The target was a four helix bundle protein from the Microgenomates group.

Target sequence: MKGKVRKPEDIRERTFKFALRVIKLCKELPKNEINRVLINQVLRSGTSIGANLEEALGAHTKAEFTNSTNIAKKEARETNYWLRIMAESNSLKMKRRMENLLDEAEEILKILTSSVKKLKNT

Starting antibody Fv, with heavy (HC) and light (LC) chains each numbered sequentially: VH: QVQLQESGPGLVKPSETLSLTCTVSGFSLSDDYWHWVRQAPGKGLEWLGVIIDIYLIVYNTPFTSRLTISVDTSKNQFSLKLSSVTAADTAVYYCARQDEEDSYHWGQGTLVTVSS VL: EIVLTQSPDFQSVTPKEKVTITCRASQSVSSSLHWYQQKPDQSPKLLIKHASTLLSGIPSRFSGSGSGTDFTLTINSLEAEDAATYYCQQDLTFHLTFGQGTKLEIK

Computed backbone of the complex, before any changes:
């Protein structure tokens, strides 16, 4: 990124784009029995992060908003776990290709952890 | 001392983008909730959106296609951009801080007129 | 969206009289209802939060009551400086809404 400072993306947009990157990764993985299980797990959890943030937008109270955001955080934590297993269970070439996605998964978890802490402290 | 200061152009042409900045003194933008609210001349208050956390922003539904709220933590500022403005967007624009006790602290407001 | 409807829209009042302004919510907001005073060319000033909690520095002649859908702001002995527009506001959700306002004038 030459010549411009990027502004922080909204977490809903980031988690939507993250879900698409998870789907792309799953299409590129070697199709063996171990990866089929890992793909099933990470697709469910990885797409649920943004889905629960969308649920938060429809909340009727701040408490309901907080609950949906907390579920998104939990899904982000689970997704980090499955992606780490997937990275360690495949080739070094695949692990290196996953580095940026793993970094984004961890960043999303940190953002949601901070947001939930703030929401619960008020 | 809570200090919220709105700044930006007071005149914007139709179809262009209205851009405002709220400069915050004495508080971190990572704490509390940060709102934009506007008031058309002679009219009531209309909520535009809130920063719940630096990366978690909620917009009033009619504005979701035209409104962007953003944060610059290095300058301790948050901003509003409203695209494709019309005369209906003429208003006094306020930034406000909602603290942990649900007390609301308002800036002075800045009038933006949309006119040719 | 939670709609807040104030009554009356306008009231002309003699000093020292009691003034009552009502706010009705389209659905329960529990006690997440706040009252503001706004004078011409000024920003809104928070008077009462959570239906009945008077903010520091606000004269004791102001009081609030209610819960759920029906709320009241009372000014027990109106003073000339109280001429202003009054708004209710809810924050049960992060999507804030405001009443349409009640303008008080001094006779």
């Amino acid at each position: 990124m030459k010549g411009k400072v990027r502004k922080p993306e909204d977490i809903r947009e980031r988690t939507f784009k993250f879900a698409l990157r998870v789907i792309k990764l799953c299409k590129e993985l070697p199709k063996n029995e171990i990866n089929r299980v890992l793909i099933n797990q990470v697709l469910r959890s990885g797409t649920s992060i943004g889905a629960n943030l969308e649920e938060a937008l429809g909340a009727h109270t701040k408490a309901e908003f907080t609950n949906s955001t907390n579920i998104a955080k939990k899904e982000a934590r689970e997704t980090n776990y499955w992606l780490r297993i997937m990275a360690e269970s495949n080739s070094l070439k695949m692990k290196r290709r996953m580095e940026n996605l793993l970094d984004e998964a961890e960043e999303i978890l940190k953002i949601l952890t901070s947001s939930v802490k703030k929401l619960k402290n008020t | 001392q809570v200090q919220l200061q709105e700044s930006g152009p007071g005149l914007v042409k139709p179809s262009e983008t209205l851009s405002l900045t709220c400069t915050v003194s004495g508080f971190s933008l990572s704490d509390d909730y940060w709102h934009w609210v506007r008031q058309a001349p002679g009219k009531g208050l209309e909520w535009l959106g809130v920063i719940i956390d630096i990366y978690l922003i909620v917009y009033n539904t009619p504005f979701t296609s035209r409104l962007t709220i953003s944060v610059d933590t290095s300058k301790n500022q948050f901003s509003l951009k409203l695209s494709s403005v019309t005369a209906a967007d003429t208003a006094v624009y306020y930034c406000a801080r909602q603290d942990e006790e649900d007390s609301y602290h308002w800036g002075q407001g800045t009038l933006v007129t949309v006119s040719s | 969206e939670i709609v807040l409807t104030q009554s009356p829209d306008f009231q002309s009042v003699t000093p020292k009289e009691k003034v009552t302004i009502t706010c009705r919510a389209s659905q329960s907001v529990s006690s997440s209802l706040h009252w503001y005073q706004q004078k011409p060319d000024q920003s809104p000033k928070l008077l009462i939060k959570h239906a009945s909690t008077l903010l520091s520095g606000i004269p004791s002649r102001f009081s609030g009551s209610g819960s759920g859908t029906d709320f009241t702001l009372t000014i027990n002995s109106l003073e000339a400086e109280d001429a202003a527009t009054y708004y209710c506001q809810q924050d049960l959700t992060f999507h804030l809404t405001f009443g349409q306002g009640t303008k008080l004038e001094i006779k």

Every binding outcome here is a prediction drawn from a computed structure, and neither was measured.

The first variant, HC L56T, changed a CDR-H2 leucine that lay against target I11 and F65. It underperformed the starting design, the initial reference, by a wide margin in silico. No reliable complex emerged. Threonine was probably too short and polar to cover this hydrophobic patch.

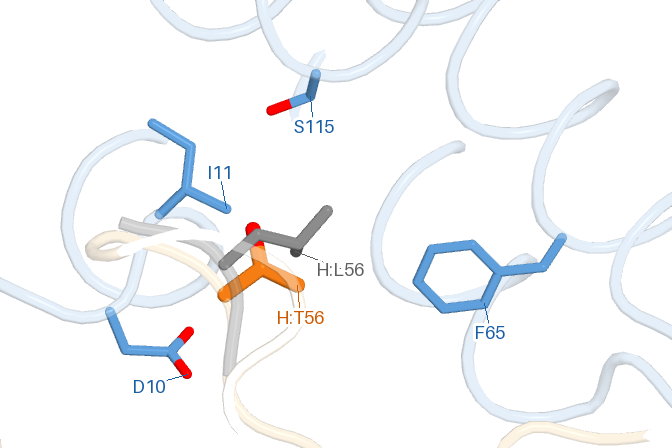
HC L56T, with the old side chain in gray, the new one in orange, and target D10, I11, F65 and S115 in blue. Throughout, dashed lines are the polar contacts of just the one model drawn; the discussion ignores those that don't recur across predictions.

LC F94L replaced a CDR-L3 ring that rested on target K62, F65 and L119. The variant was expected to be a weaker binder. Leucine reached the same residues, but LC D91 and L92 lost their hydrogen bonds to target K62, and the LC D91 salt bridge disappeared. The larger ring may have braced the loop against that lysine.

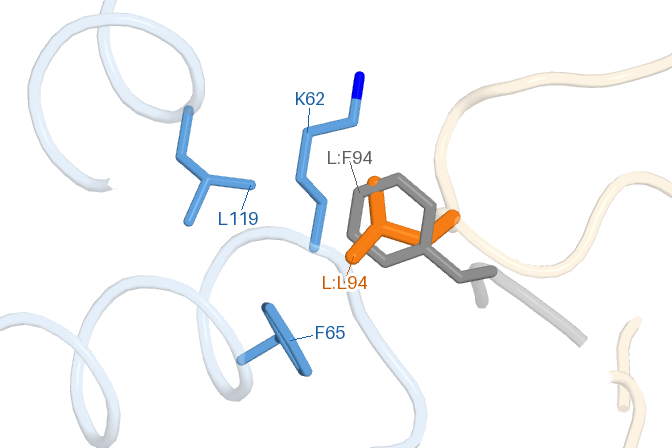
LC F94L beside target K62, F65 and L119.

HC L29K/D32V altered CDR-H1, where L29 grazed target K118 and D32 hydrogen-bonded to it through the backbone. The pair underperformed in silico. Valine kept the backbone bond, while the new lysine found no lasting partner. HC D53 stopped packing against target S115, and LC D91 lost its salt bridge to target K62. Charging a normally inward-facing leucine position may have disturbed the loop, though neither edit was tested alone.

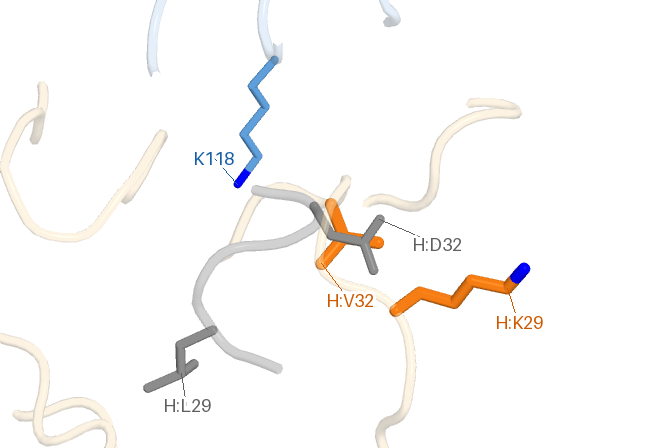
HC L29K/D32V near target K118.

HC V58R put arginine in place of a CDR-H2 valine that touched target F65. A much weaker binder was predicted, with no dependable binding geometry. A long, charged side chain likely fitted poorly against the aromatic ring.

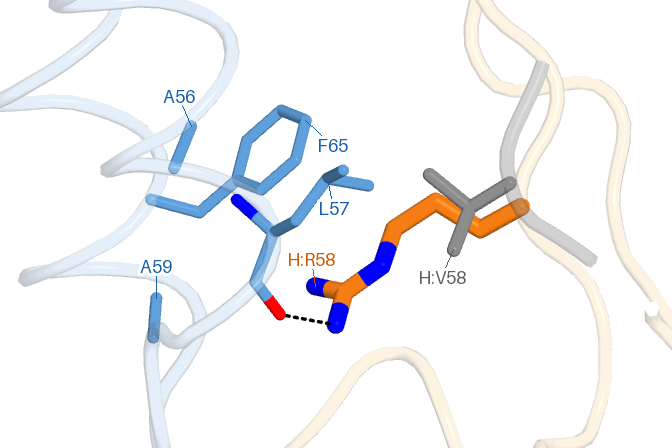
HC V58R with target A56, L57, A59 and F65.

LC L92Y/T93A edited CDR-L3. LC L92 leaned on target T61 and shared a backbone hydrogen bond with K62, while LC T93 skimmed target H60, T61 and K62. The variant performed about as well as the reference in silico and was not kept. Contacts were unchanged, suggesting that this backbone-mediated contact allowed some freedom in the side chains.

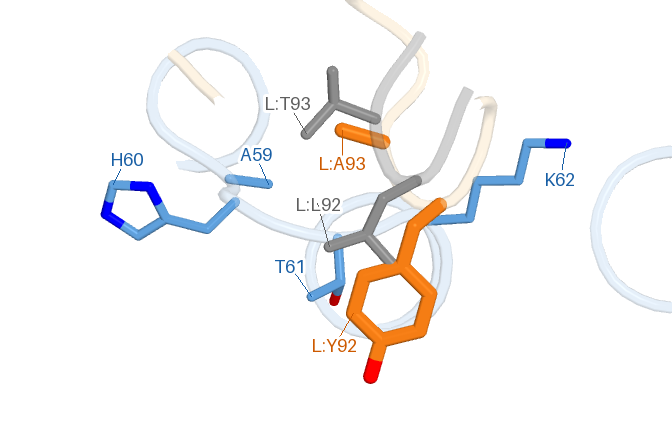
LC L92Y/T93A alongside target A59, H60, T61 and K62.

HC D32Y/I54A changed the aspartate whose backbone bonded to target K118 and a CDR-H2 isoleucine with no stable target contact. This variant was expected to be a stronger binder and became the reference. Tyrosine retained the backbone bond, alanine brushed target P8, and HC D53 no longer packed against target S115. These contacts did not explain the gain, which could have come from either edit.

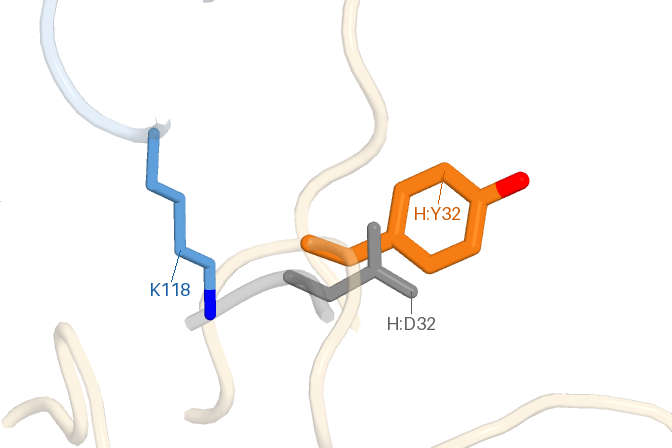
HC D32Y next to target K118.

HC Q98E introduced an acid at a CDR-H3 position that only glanced off target K62. It outperformed the reference in silico and was carried forward. The glutamate formed a salt bridge with target K62, while HC D102 lost its own. Position 98 may have offered a better-placed negative charge, with almost no change in size.

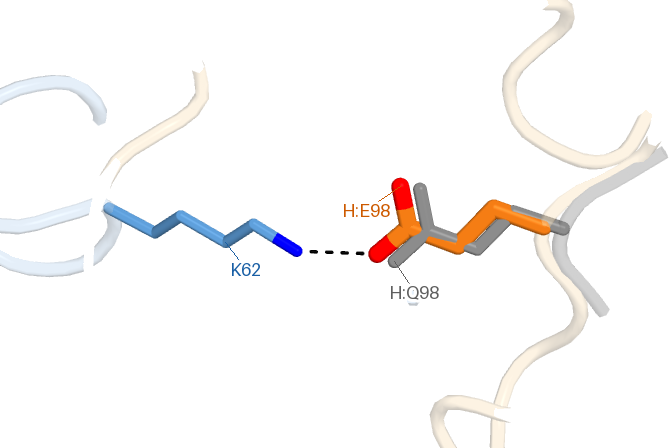
HC Q98E and target K62.

HC Y32D/E100H restored aspartate at the backbone contact with target K118 and replaced a CDR-H3 glutamate that lightly touched target N121 and T122. It underperformed severely in silico and could not be placed on the target with confidence. Losing the tyrosine, adding the histidine ring, or both might have unsettled the loops around the target's C-terminus.

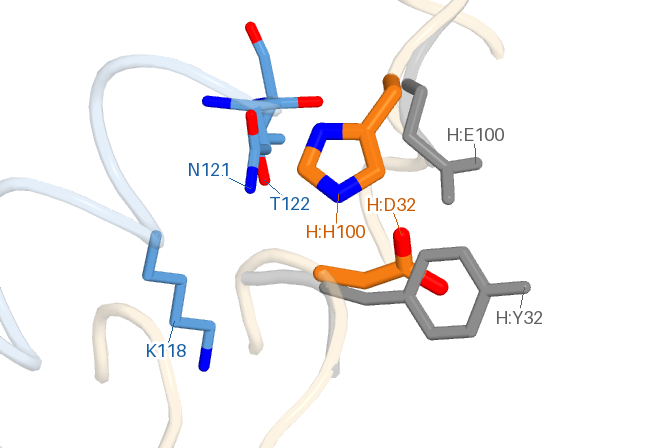
HC Y32D/E100H laid onto the reference pose, with target K118, N121 and T122.

LC H95P changed a CDR-L3 residue that had no consistent contact with the target. The result was expected to be a far weaker binder. Proline made no lasting contact either, but LC L92 came away from target T61, and LC F94 from target L119. Its constrained backbone probably reshaped the loop that presented those neighbors.

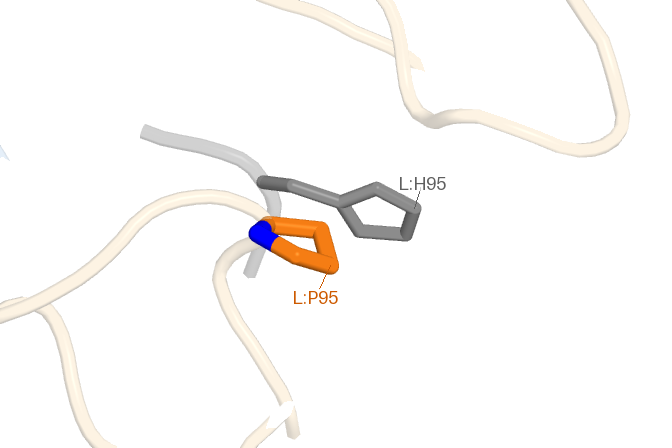
LC H95P, with no target residue near enough to be drawn.

The next variant combined HC E100S, at the glutamate bordering target N121 and T122, with LC S32K, at a CDR-L1 serine lacking a steady target partner. It outperformed the reference in silico and took its place. HC S100 settled against target T122, while LC K32 still had no steady partner. The small, neutral serine may have fitted the end of the target better, although an indirect contribution from the lysine could not be excluded.

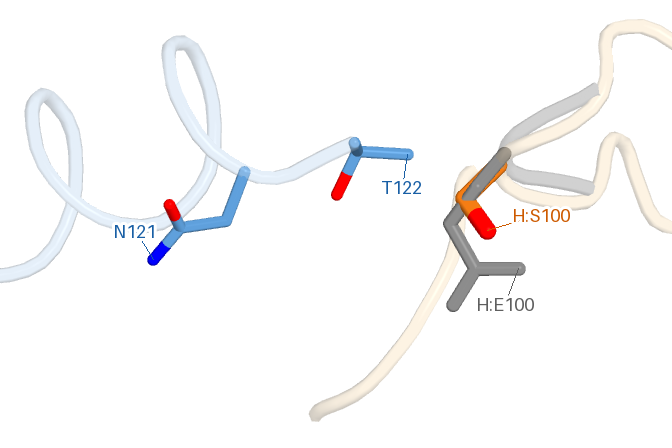
HC E100S near target N121 and T122.

HC Y33M/I57T replaced a CDR-H1 tyrosine lying across target K118 and T122, and a CDR-H2 isoleucine whose backbone bonded to target R12. Predicted binding was much weaker. Threonine preserved that bond, but methionine reached only target T122, and HC S30 and Y32 lost their backbone bonds to target K118. HC D53 moved its hydrogen bond from target S115 to S114 and gained packing and a salt bridge with K118. The pattern suggested that the ring had held the lysine in place, though the edits were not separated.

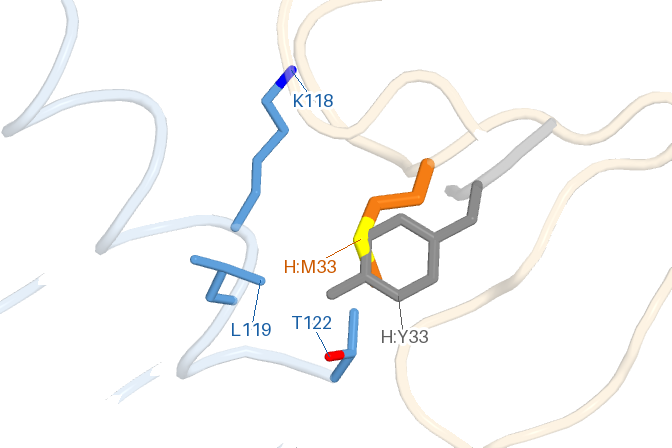
HC Y33M with target K118, L119 and T122.

HC S30W/Y32Q altered CDR-H1 residues that each made a backbone hydrogen bond to target K118. The variant fell far below the reference in silico and gave no trustworthy complex. Tryptophan's bulk or the removal of tyrosine could have distorted the loop around the lysine.

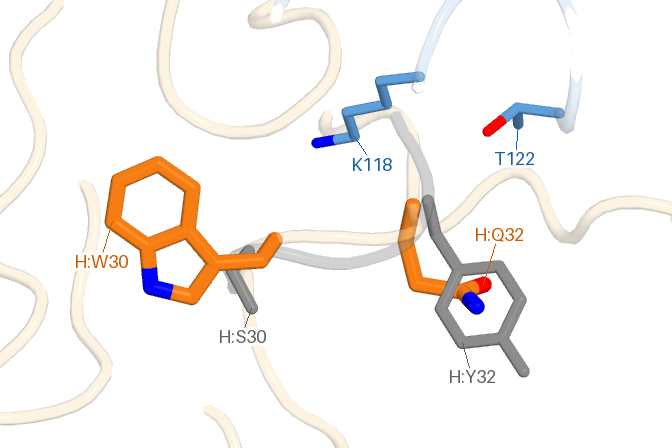
HC S30W/Y32Q overlaid on the reference pose, with target K118 and T122.

HC L56H revisited the leucine that, in the current reference, sat against target F65. It was expected to be a much weaker binder. Histidine still met that ring, but HC S100 lost its contact with target T122. As with threonine, a more polar residue seemed a poor substitute on this hydrophobic surface.

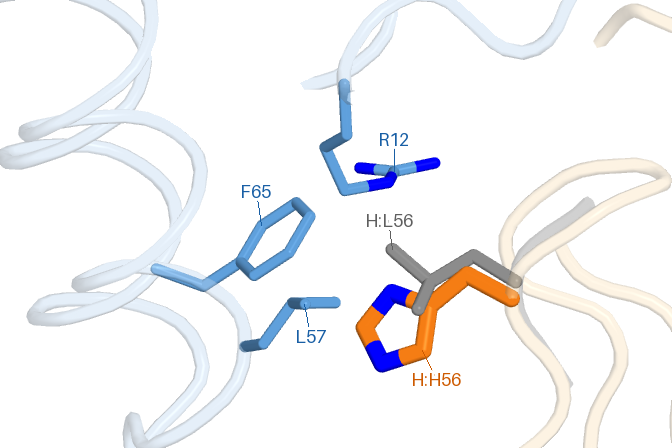
HC L56H with target R12, L57 and F65, the reference binder laid onto the variant's pose.

HC Y32L changed only the tyrosine whose backbone bonded to target K118. It underperformed sharply in silico, leaving the binding mode uncertain. This single edit showed that the side chain mattered in the reference, even though the contact ran through the backbone. The ring perhaps supported the shape of CDR-H1 in a way leucine could not.

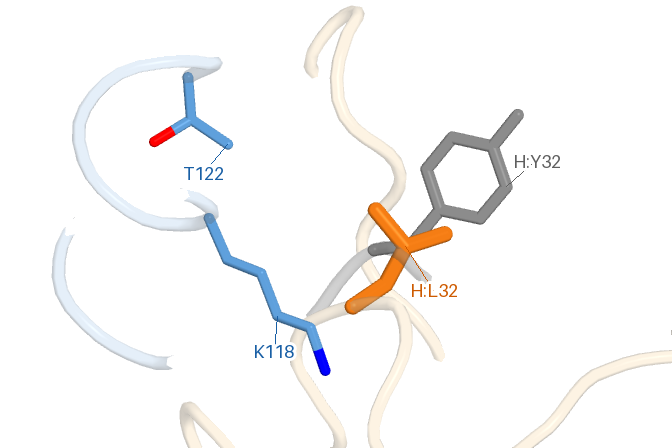
HC Y32L beside target K118 and T122.

HC I52F was paired with LC T93L. The CDR-H2 isoleucine nestled against target F65 and L119 and made a backbone bond to K118, while the threonine skirted target H60, T61 and K62. A far weaker binder was predicted, and no convincing complex formed. Crowding by phenylalanine seemed the likelier cause, since LC position 93 was peripheral and had accepted alanine, but the leucine might also have contributed.

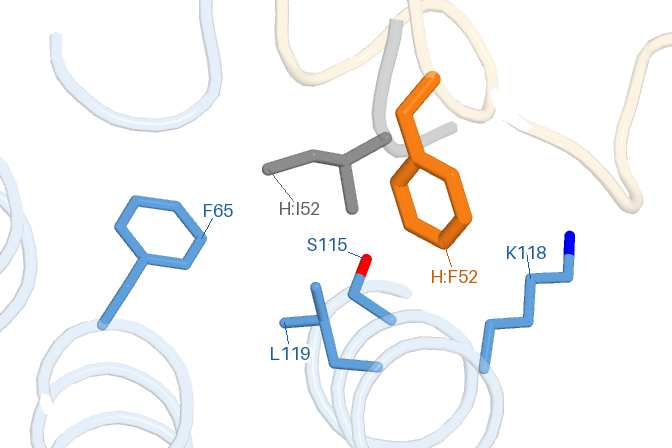
HC I52F among target F65, S115, K118 and L119.

HC Y32D/A54L changed the tyrosine at the target K118 backbone bond and the alanine that grazed target P8. It underperformed heavily in silico. Both contacts survived, and HC S100 lost its packing on target T122. New hydrogen bonds joined HC Y33 to target T122, and HC D53 to target S114 and the S115 backbone, without rescuing the variant. The result fitted a preference for tyrosine at HC 32, though added bulk at HC 54 could also have hurt.

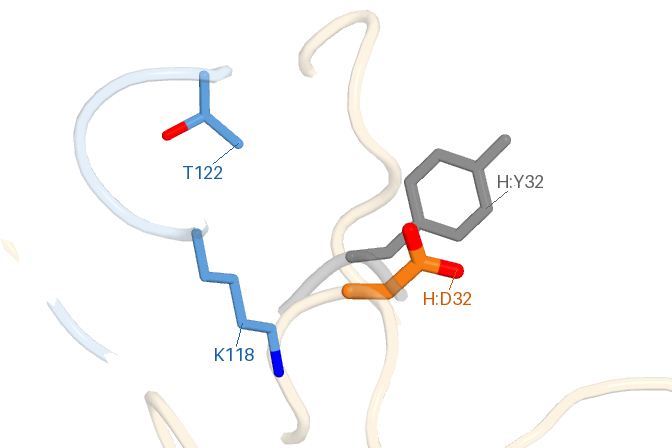
HC Y32D near target K118 and T122.

The best design overall carried HC D32Y/I54A/Q98E/E100S and LC S32K. It was expected to be a much stronger binder than the start, with a confidently modelled interface.

Final sequence: VH: QVQLQESGPGLVKPSETLSLTCTVSGFSLSDYYWHWVRQAPGKGLEWLGVIIDAYLIVYNTPFTSRLTISVDTSKNQFSLKLSSVTAADTAVYYCAREDSEDSYHWGQGTLVTVSS VL: EIVLTQSPDFQSVTPKEKVTITCRASQSVSSKLHWYQQKPDQSPKLLIKHASTLLSGIPSRFSGSGSGTDFTLTINSLEAEDAATYYCQQDLTFHLTFGQGTKLEIK

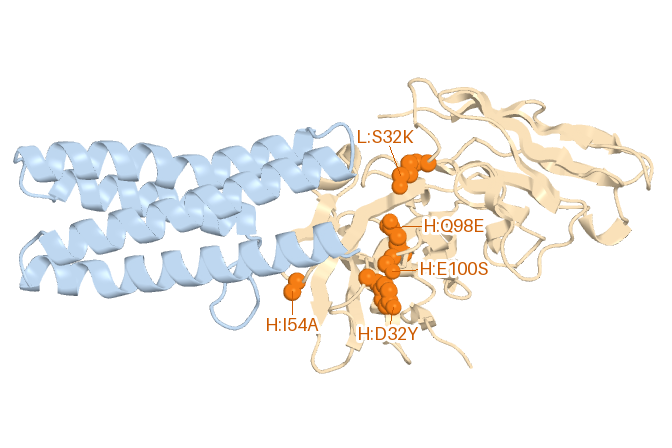
The final complex, with the target in pale blue, the binder in pale orange and side chains that differ from the start as orange spheres.

For this target, the predictions favored hydrophobic cover over F65 and L119, supplied by aliphatic HC I52, L56 and V58 and aromatic LC F94. Target K62 suited the acids HC E98 and LC D91, along with the LC L92 backbone. Target K118 was held by the backbones of HC S30, Y32 and I52 and by the HC Y33 ring, with tyrosine preferred at HC 32. HC Y55 covered target P8 and I111, and the HC Y55 and I57 backbones bonded to target I11 and R12. Small residues at HC 54 and 100 accompanied gains, although only in paired edits. The predictions argued against polar or charged residues facing target F65, proline at LC 95 and, less certainly, extra bulk at HC 30 or 52 or loss of the ring at HC 33.